The binder covers a mostly helical surface of a DUF3622 domain-containing protein from Pseudomonadota, along with a few residues on neighbouring strands. The helical stretch is acidic at one end, exposes aromatic and aliphatic side chains along the middle, and is basic at the other end. All structures here are computed, and every gain or loss in binding is a prediction rather than a measurement.

Target sequence: MSKTKKFSTQVLEDNGSWKAEIHRKVTAKTTTVSKAQDGFSTEQEAQDWAEAELQLFMKQLNERNKQRNQQRA

Starting antibody Fv: VH: QVQLVQSGAEVKKPGASVKVSCKASGYTFTDSYMHWVRQAPGQGLEWMGYILPKSGFASYHQNFKDRVTMTRDTSISTAYMELSRLRSDDTAVYYCARNPIYSSAGGTLDIWGQGTTVTVSS VL: DIVMSQSPSSLSASVGDRVTITCKSSQSLFDSDLDLNALAWYQQKPGKSPKLLIYWADKLESGVPDRFSGSGSGTDFTLTISSLQPEDFATYYCQQFSDLPTFGQGTKLEIK

Predicted starting complex, target first:
């Protein structure tokens, strides 16, 4: 529905450290991992990284969408 | 005005450590990544790593990961890069450079500090 | 690491000349989600810090003169200065941001 739902974040604990992933929705039931980082000491570190990466990516996606709308007559 | 101001030049002996500071002003310090890039005399730019000031998380290039520590103090909007076990080939200008989180320019480095010259000699 | 190779390493040119500098990456810089190439160009004058000129391969940073332009895709990219000015004599670096940043070795542009 919303374009913001195509990309999401996930934070996972793995043996006392944390991993962050940026997910892209491919179909209604499938996603792929677009970007990942491990080695975080805390869940909050991982969440902060994921949020920053998602914001950076979403800003660029919105700019691309504006350019495509301008090209349509 | 957005500005990154770095600490002054340093002269060090091999085996010592150096800690370079980078004070940010004119923007919200925690709304960006801070990168460190160095440049040896007459050479190109070499990426060392970044820190995310919001959390303090840092990621380092493999060549530096066991000698470099990147930290920050959000209360004074300042990032730090410390390089230990200095060698003569660590002689370079060290730059901080920001990548804003809300950037339409992707992972680019839009504002750079003035550079800090570190000289390592016996 | 993605290796960035610039060509030429140096060149001499006169004011008013059209100059092209190329940059090749060891892997494609194309982002299929964004339909953009993760490539930037920087200008560095002697004793100064680098300055961002071009982002996403062909987009001009604010305040940069429009005689600068970028083009290319995938692995092959070009920076063009359409009519060289005295203040354009500098070293130019490409940088990829598809993965952990890496820079080209630089292209030194000198006055003839």
């Amino acid at each position: 529905m919303s374009k913001t739902k195509k990309f999401s974040t996930q934070v996972l604990e793995d043996n006392g450290s944390w991993k962050a992933e940026i997910h892209r929705k491919v179909t209604a039931k499938t996603t792929t991992v677009s970007k990942a980082q491990d080695g975080f000491s805390t869940e909050q570190e991982a969440q902060d990284w994921a949020e920053a990466e998602l914001q950076l990516f979403m800003k660029q996606l919105n700019e691309r969408n504006k350019q495509r709308n301008q090209q349509r007559a | 005005q957005v500005q990154l101001v770095q600490s002054g030049a340093e002269v060090k002996k091999p085996g010592a450590s150096v800690k370079v500071s980078c004070k940010a002003s004119g923007y919200t310090f925690t709304d960006s990544y801070m990168h460190w890039v160095r440049q040896a005399p007459g050479q190109g730019l070499e990426w060392m790593g970044y820190i995310l000031p919001k959390s303090g998380f840092a990621s380092y290039h493999q060549n530096f990961k066991d000698r470099v520590t990147m930290t920050r103090d959000t209360s004074i909007s300042t990032a730090y890069m410390e390089l230990s076990r200095l060698r003569s080939d660590d002689t370079a200008v060290y730059y901080c450079a920001r990548n804003p989180i809300y950037s339409s320019a992707g992972g680019t480095l839009d504002i750079w500090g003035q550079g800090t010259t570190v000289t390592v000699s016996s | 690491d993605i290796v960035m190779s610039q060509s030429p390493s140096s060149l001499s040119a006169s004011v008013g000349d059209r100059v092209t500098i190329t940059c090749k990456s060891s892997q494609s810089l194309f982002d299929s989600d964004l339909d953009l190439n993760a490539l930037a160009w920087y200008q560095q004058k002697p004793g100064k810090s680098p300055k961002l000129l071009i982002y996403w391969a062909d987009k001009l940073e604010s305040g940069v003169p429009d005689r600068f332009s970028g083009s290319g895709s995938g692995t092959d990219f070009t920076l063009t200065i359409s009519s060289l000015q005295p203040e354009d004599f500098a070293t130019y670096y490409c940088q990829q941001f598809s993965d952990l940043p890496t820079f080209g070795q630089g292209t030194k542009l000198e006055i003839k």

Binder residues carry the prefix H: for the heavy chain or L: for the light chain, and target residues have no prefix. Numbering is sequential along each chain. Each mutant is made from the parent, meaning the best design so far.

At the start, CDR-H2 covers the acidic end, where H:K54 forms a salt bridge with E51 and H:L52 and H:F57 lie against W49. H:Y33 of CDR-H1 reaches A52 and E53, and CDR-H3 follows the helix from A52 to E63. CDR-L1 takes the basic end, pairing L:D33 with R24 and L:D35 with R64 and R68.

The mutant H:Y33N/H:P100L/L:L36N ranks worse than the starting design. In the parent, H:Y33 rests on A52 and E53 and hydrogen bonds to the latter, H:P100 grazes L56, and L:L36 lies against Q60. The mutant cannot be placed reliably on the target, so its contacts are unknown. Both asparagines offer less nonpolar surface, and removing a proline may loosen CDR-H3, but this comparison cannot separate those effects.

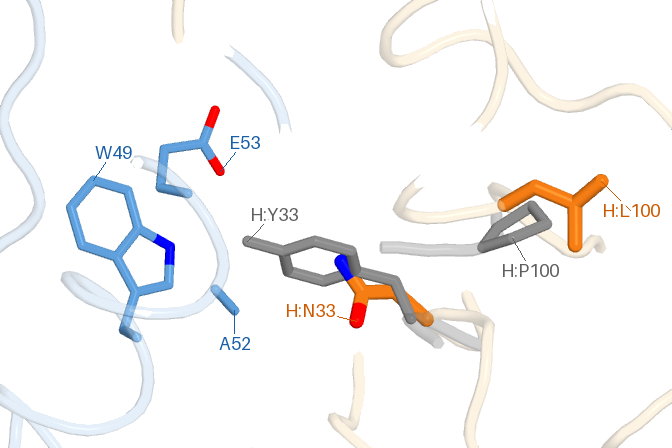
H:Y33N and H:P100L, with old side chains in gray, new ones in orange, and target residues W49, A52 and E53 in blue. These views use one predicted model apiece and draw its polar contacts as dashes; the text counts only contacts that most of the models share.

H:Y50I/H:F57Q/L:D33F is predicted to diminish binding greatly. The parent's H:Y50 hydrogen bonds to W49, and H:F57 fits against Q37, F40, E45 and W49. L:D33 touches F7 and F57, pairs with R24 and has a backbone hydrogen bond to R64. No dependable pose emerges for the mutant. Losing aromatic rings at one end of the site and a charge pair at the other plausibly weakens both anchors at once.

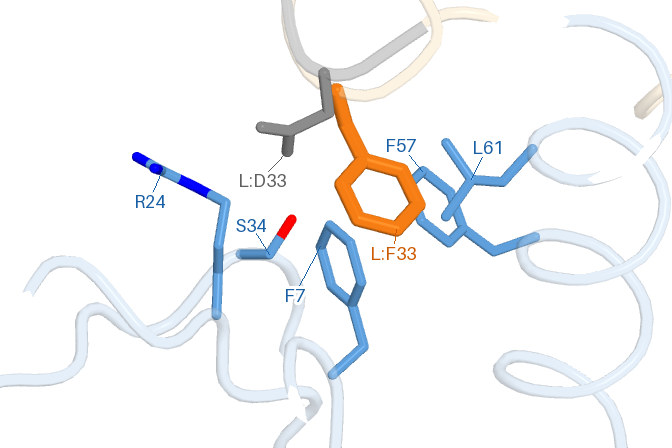
L:D33F, overlaid on the parent's pose, among target residues F7, R24, S34, F57 and L61.

With H:S59D/H:A105S, predicted binding is essentially unchanged, and the starting design stays the parent. Position H:59 only brushes Q37 and position H:105 only brushes Q60, both before and after. Nearby, H:S104 gains contact with Q60 while H:I101 loses its backbone hydrogen bond with L56. Both positions seem peripheral enough to accept these small polar side chains.

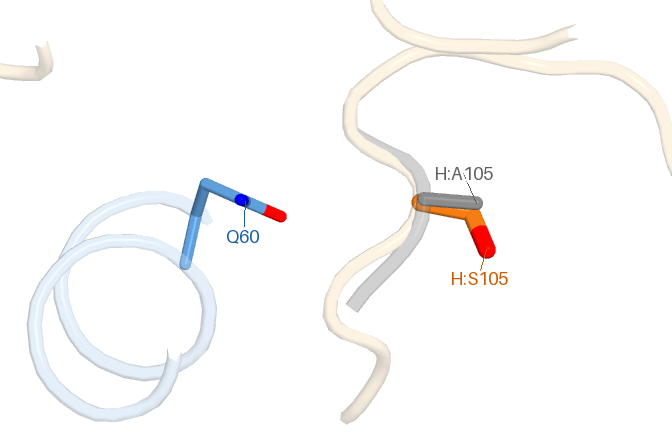
H:A105S beside target residue Q60.

H:Y33N on its own is expected to reduce affinity. The mutant's binding geometry is uncertain, but asparagine is probably too short to cover A52 and reach E53 as the tyrosine does. This mutation could therefore have been enough to set back the earlier triple mutant that contained it, although that does not show the other two mutations to be harmless.

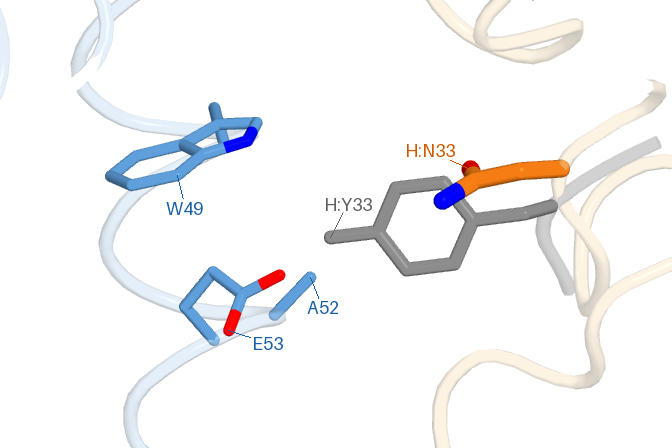
H:Y33N with target residues W49, A52 and E53.

H:A105L/L:D35L improves the modelled interface and becomes the parent. L:L35 gives up the aspartate's salt bridges with R64 and R68 and lies against R64, whose long aliphatic stem can suit a leucine. H:L105 grazes Q60, as the alanine did. Elsewhere H:L52 gains contact with D48, but H:F57 leaves E45, and the backbone hydrogen bonds from H:I101 to L56 and from H:S104 to Q60 disappear. These contacts do not clearly explain the gain, and neither mutation can take sole credit.

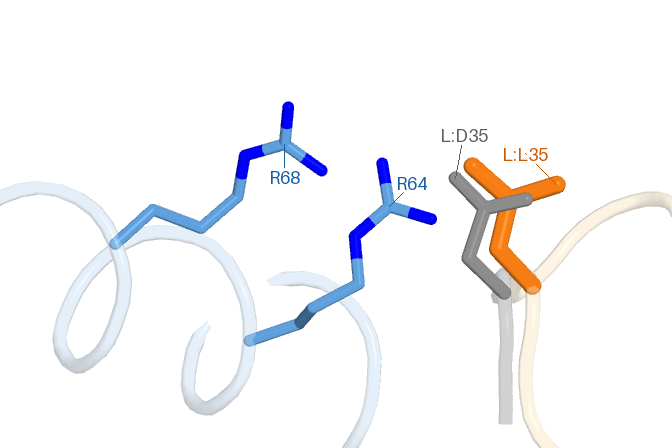
L:D35L next to target residues R64 and R68.

Against this new parent, H:I101T/H:S103G ranks far worse. H:I101 sits on A52 in the parent, while H:S103 skims L56, K59 and Q60. The mutant yields no trustworthy complex. Threonine may cover the nonpolar patch around A52 less well, and glycine may make the loop too flexible, so either could contribute.

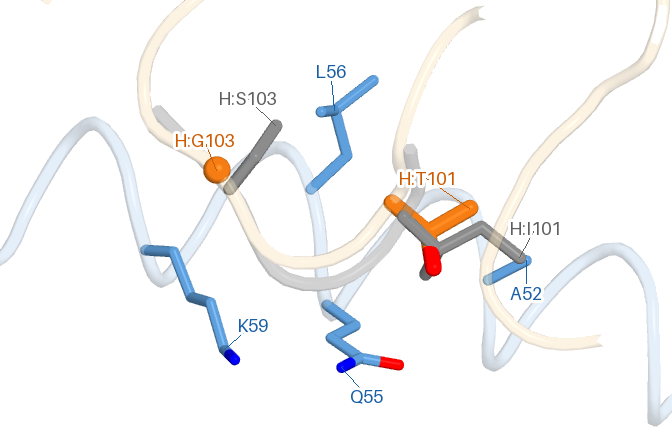
H:I101T and H:S103G along target residues A52, Q55, L56 and K59.

The single mutation H:Y50W is predicted to boost binding and is carried forward. Where the tyrosine made a hydrogen bond to W49, the tryptophan packs against it, and neighbouring H:F57 picks up G39 and regains E45. The likely lesson is that a broad aromatic surface serves W49 better here than a hydroxyl does.

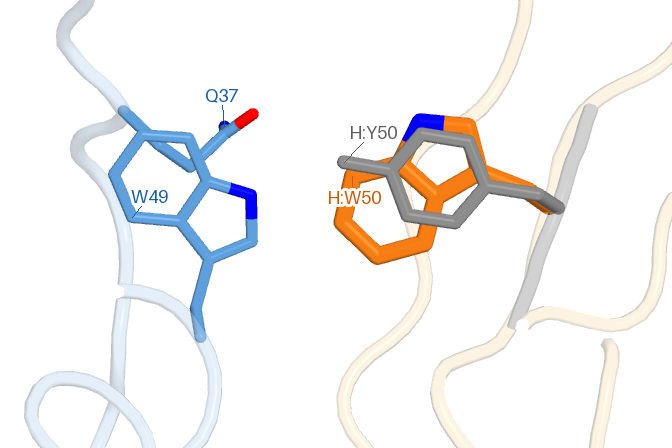
H:Y50W with target residues Q37 and W49.

With H:Y102G/H:S104A/H:L105A, the modelled interface deteriorates. H:Y102 leaned on Q55, whereas the glycine makes only glancing contact with A52, Q55, L56 and K59. H:S104 lay against Q60 and E63, and its alanine replacement has just a backbone hydrogen bond to Q60. H:A105 loses the leucine's faint touch on Q60. The light chain is affected too, as L:L34 leaves L61 and L:W56 loses a hydrogen bond to Q60. Trimming three side chains together may slacken the fit around Q60, but no single mutation is isolated.

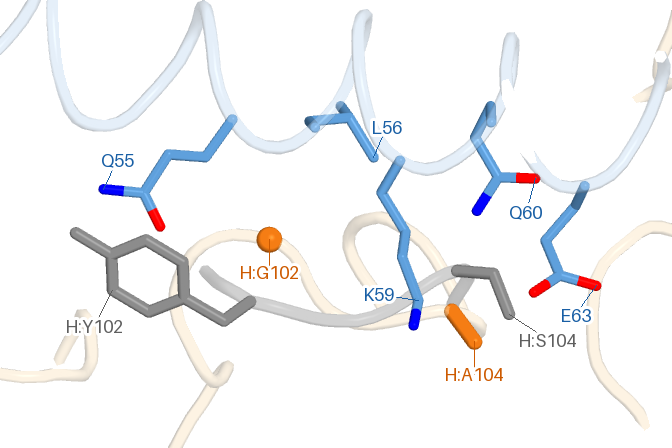
H:S104A and H:Y102G with target residues Q55, L56, K59, Q60 and E63.

H:S55D is expected to reduce affinity sharply. The parent's small, neutral serine nestles against E45 and D48. Although the mutant's pose is unresolved, an aspartate in the same place would put a negative charge beside two carboxylates, which makes repulsion the likely cause.

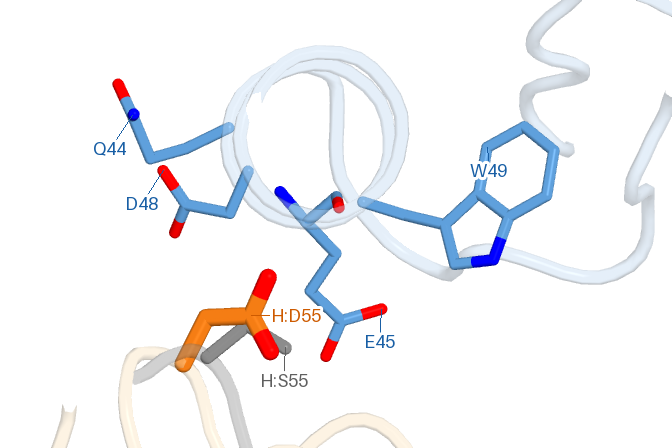
H:S55D, overlaid on the parent's pose, near target residues Q44, E45, D48 and W49.

H:I101H ranks far worse than the parent. The isoleucine rests on A52, and the histidine mutant cannot be positioned with any certainty. An alanine on a helix leaves a shallow nonpolar spot that suits an aliphatic partner, and a polar ring probably fits it poorly. The earlier mutant containing H:I101T is consistent with this reading.

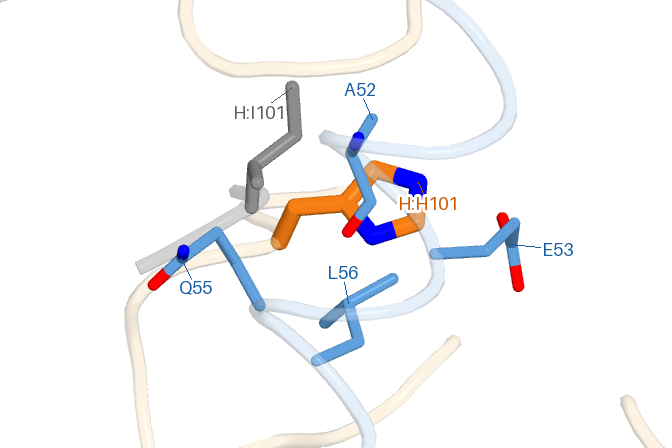
H:I101H, overlaid on the parent's pose, with target residues A52, E53, Q55 and L56.

H:N99K/H:Y102G/L:L35D is expected to enhance affinity, and it takes over as parent. H:N99 hardly reached L56, whereas the longer lysine forms a salt bridge with E53, despite coming close to the like-charged K35. H:G102 trades the tyrosine's packing on Q55 for light contact with Q55 and K59, and H:I101 now lies against Q55. The restored L:D35 forms a salt bridge with R64 where the leucine had packed. The new pairing with E53 is an appealing explanation, but the three mutations arrive together.

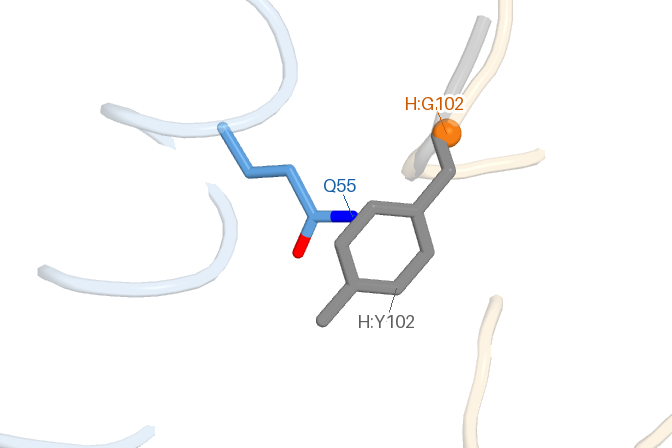
H:Y102G beside target residue Q55.

The double mutation H:W50Y/H:K99G makes the modelled interface deteriorate severely. H:Y50 goes back to hydrogen bonding with W49 instead of packing against it, and H:F57 loses G39. H:G99 has no lasting contact with the target, so the E53 salt bridge is gone. Tyrosine has already ranked below tryptophan at H:50, so that reversal probably explains part of the drop, and losing the lysine may add to it.

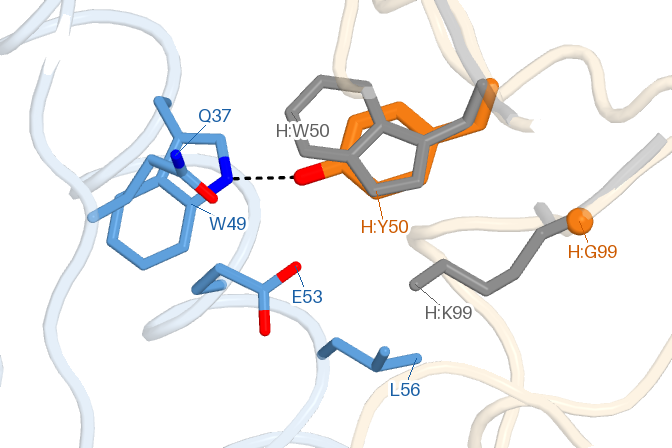
H:W50Y and H:K99G with target residues Q37, W49, E53 and L56.

H:Y33R/H:F57M/L:L36Y is predicted to diminish binding by a wide margin. In the parent, H:Y33 touches W49 and A52 and hydrogen bonds to E53, H:F57 spreads over Q37, G39, F40 and E45, and L:L36 meets Q60. There is no reliable mutant complex to compare. Flexible arginine and methionine may be poor substitutes for flat rings, even with E53 available as a charge partner, and the bulkier tyrosine may crowd Q60.

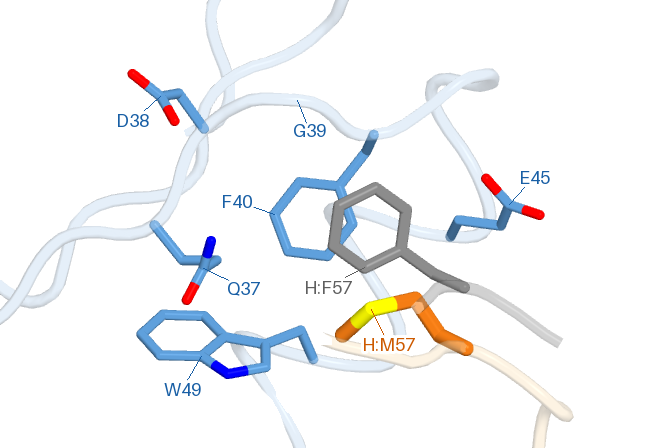
H:F57M among target residues Q37, D38, G39, F40, E45 and W49.

H:K54N/H:S104R ranks far worse. The parent's H:K54 lies along D48 and pairs with E51, while H:S104 sits against E63. How the mutant would sit is unclear. Asparagine cannot keep the salt bridge, and arginine, though opposite in charge to E63, may be too large for the serine's place or be repelled by K59.

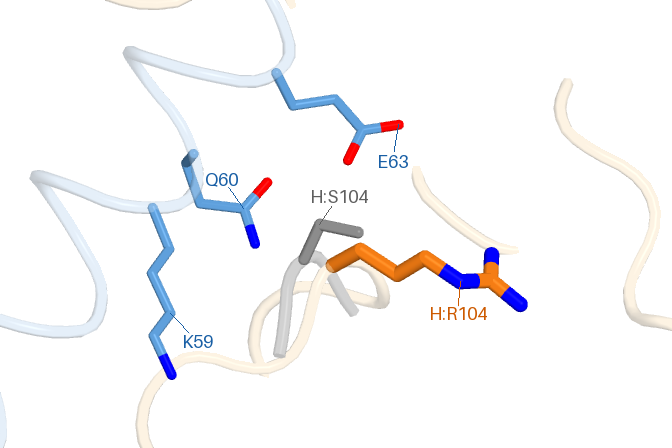
H:S104R with target residues K59, Q60 and E63.

With H:L105A alone, the modelled interface improves, and the mutation is kept. The leucine only grazed Q60 and the alanine has no persistent contact, but H:I101 now reaches L56 and H:S103 gains a backbone hydrogen bond to Q60. The benefit seems indirect, with the smaller residue letting this parent's CDR-H3 settle against the helix. Leucine originally entered in an improved double mutant, so either its companion L:D35L supplied that gain or the preference depends on context.

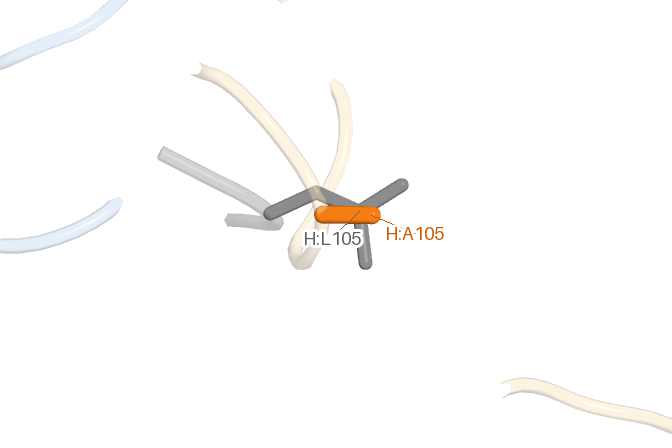
H:L105A, with no target residue close enough to be drawn.

This last parent is the best design overall and ranks far better than the start, with a confidently predicted interface. It carries H:Y50W/H:N99K/H:Y102G, since H:A105 and L:D35 have both returned to their starting identities.

Final design: VH: QVQLVQSGAEVKKPGASVKVSCKASGYTFTDSYMHWVRQAPGQGLEWMGWILPKSGFASYHQNFKDRVTMTRDTSISTAYMELSRLRSDDTAVYYCARKPIGSSAGGTLDIWGQGTTVTVSS VL: DIVMSQSPSSLSASVGDRVTITCKSSQSLFDSDLDLNALAWYQQKPGKSPKLLIYWADKLESGVPDRFSGSGSGTDFTLTISSLQPEDFATYYCQQFSDLPTFGQGTKLEIK

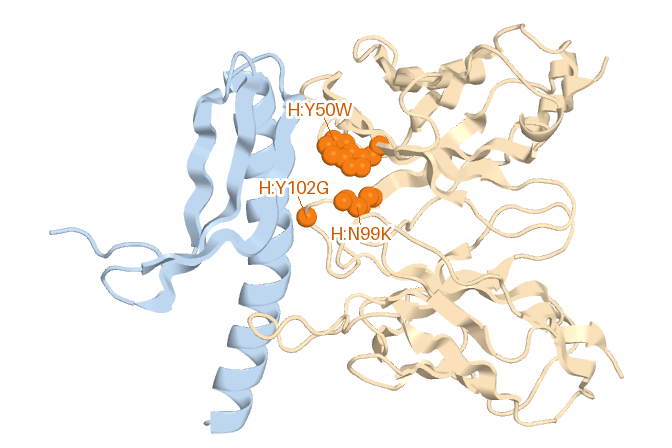
The whole final complex, with the target in pale blue, the binder in pale orange, and the side chains that differ from the start as orange spheres.

The predictions favor a binder that surrounds W49 and A52 with aromatic and aliphatic side chains. Single mutations support tryptophan over tyrosine at H:50, tyrosine over asparagine at H:33, and isoleucine over histidine at H:101. H:L52 and H:F57 complete this core, the latter reaching onto the strand from Q37 to F40, although H:L52 is never varied and H:F57 changes only alongside other mutations.

Around the core, the favored designs match the target's charges. At the acidic end they have H:K54 paired with E51 and a small neutral residue at H:55. Lysine at H:99 belongs to the best designs, but its role is less certain, because its salt bridge with E53 is absent from the final model while K35 remains close. At the basic end, L:D33 pairs with R24 and L:L34 covers F57, Q60 and L61. L:D35 pairs with R68 in the final model, though both aspartate and leucine appear there in improved mutants.

Beyond H:I101, the predictions favor small CDR-H3 residues that can lie close to the helix: glycine is accommodated at H:102, serines at H:103 and H:104 provide hydrogen bonds to Q60 and E63, and alanine is preferred at H:105 in the final context. The clearest things to avoid are a negative charge beside E45 and D48, a polar side chain in place of H:I101, and a short substitute for H:Y33. Combinations that remove the ring of H:F57 or the charge of H:K54 or L:D33 are also predicted to bind much more weakly.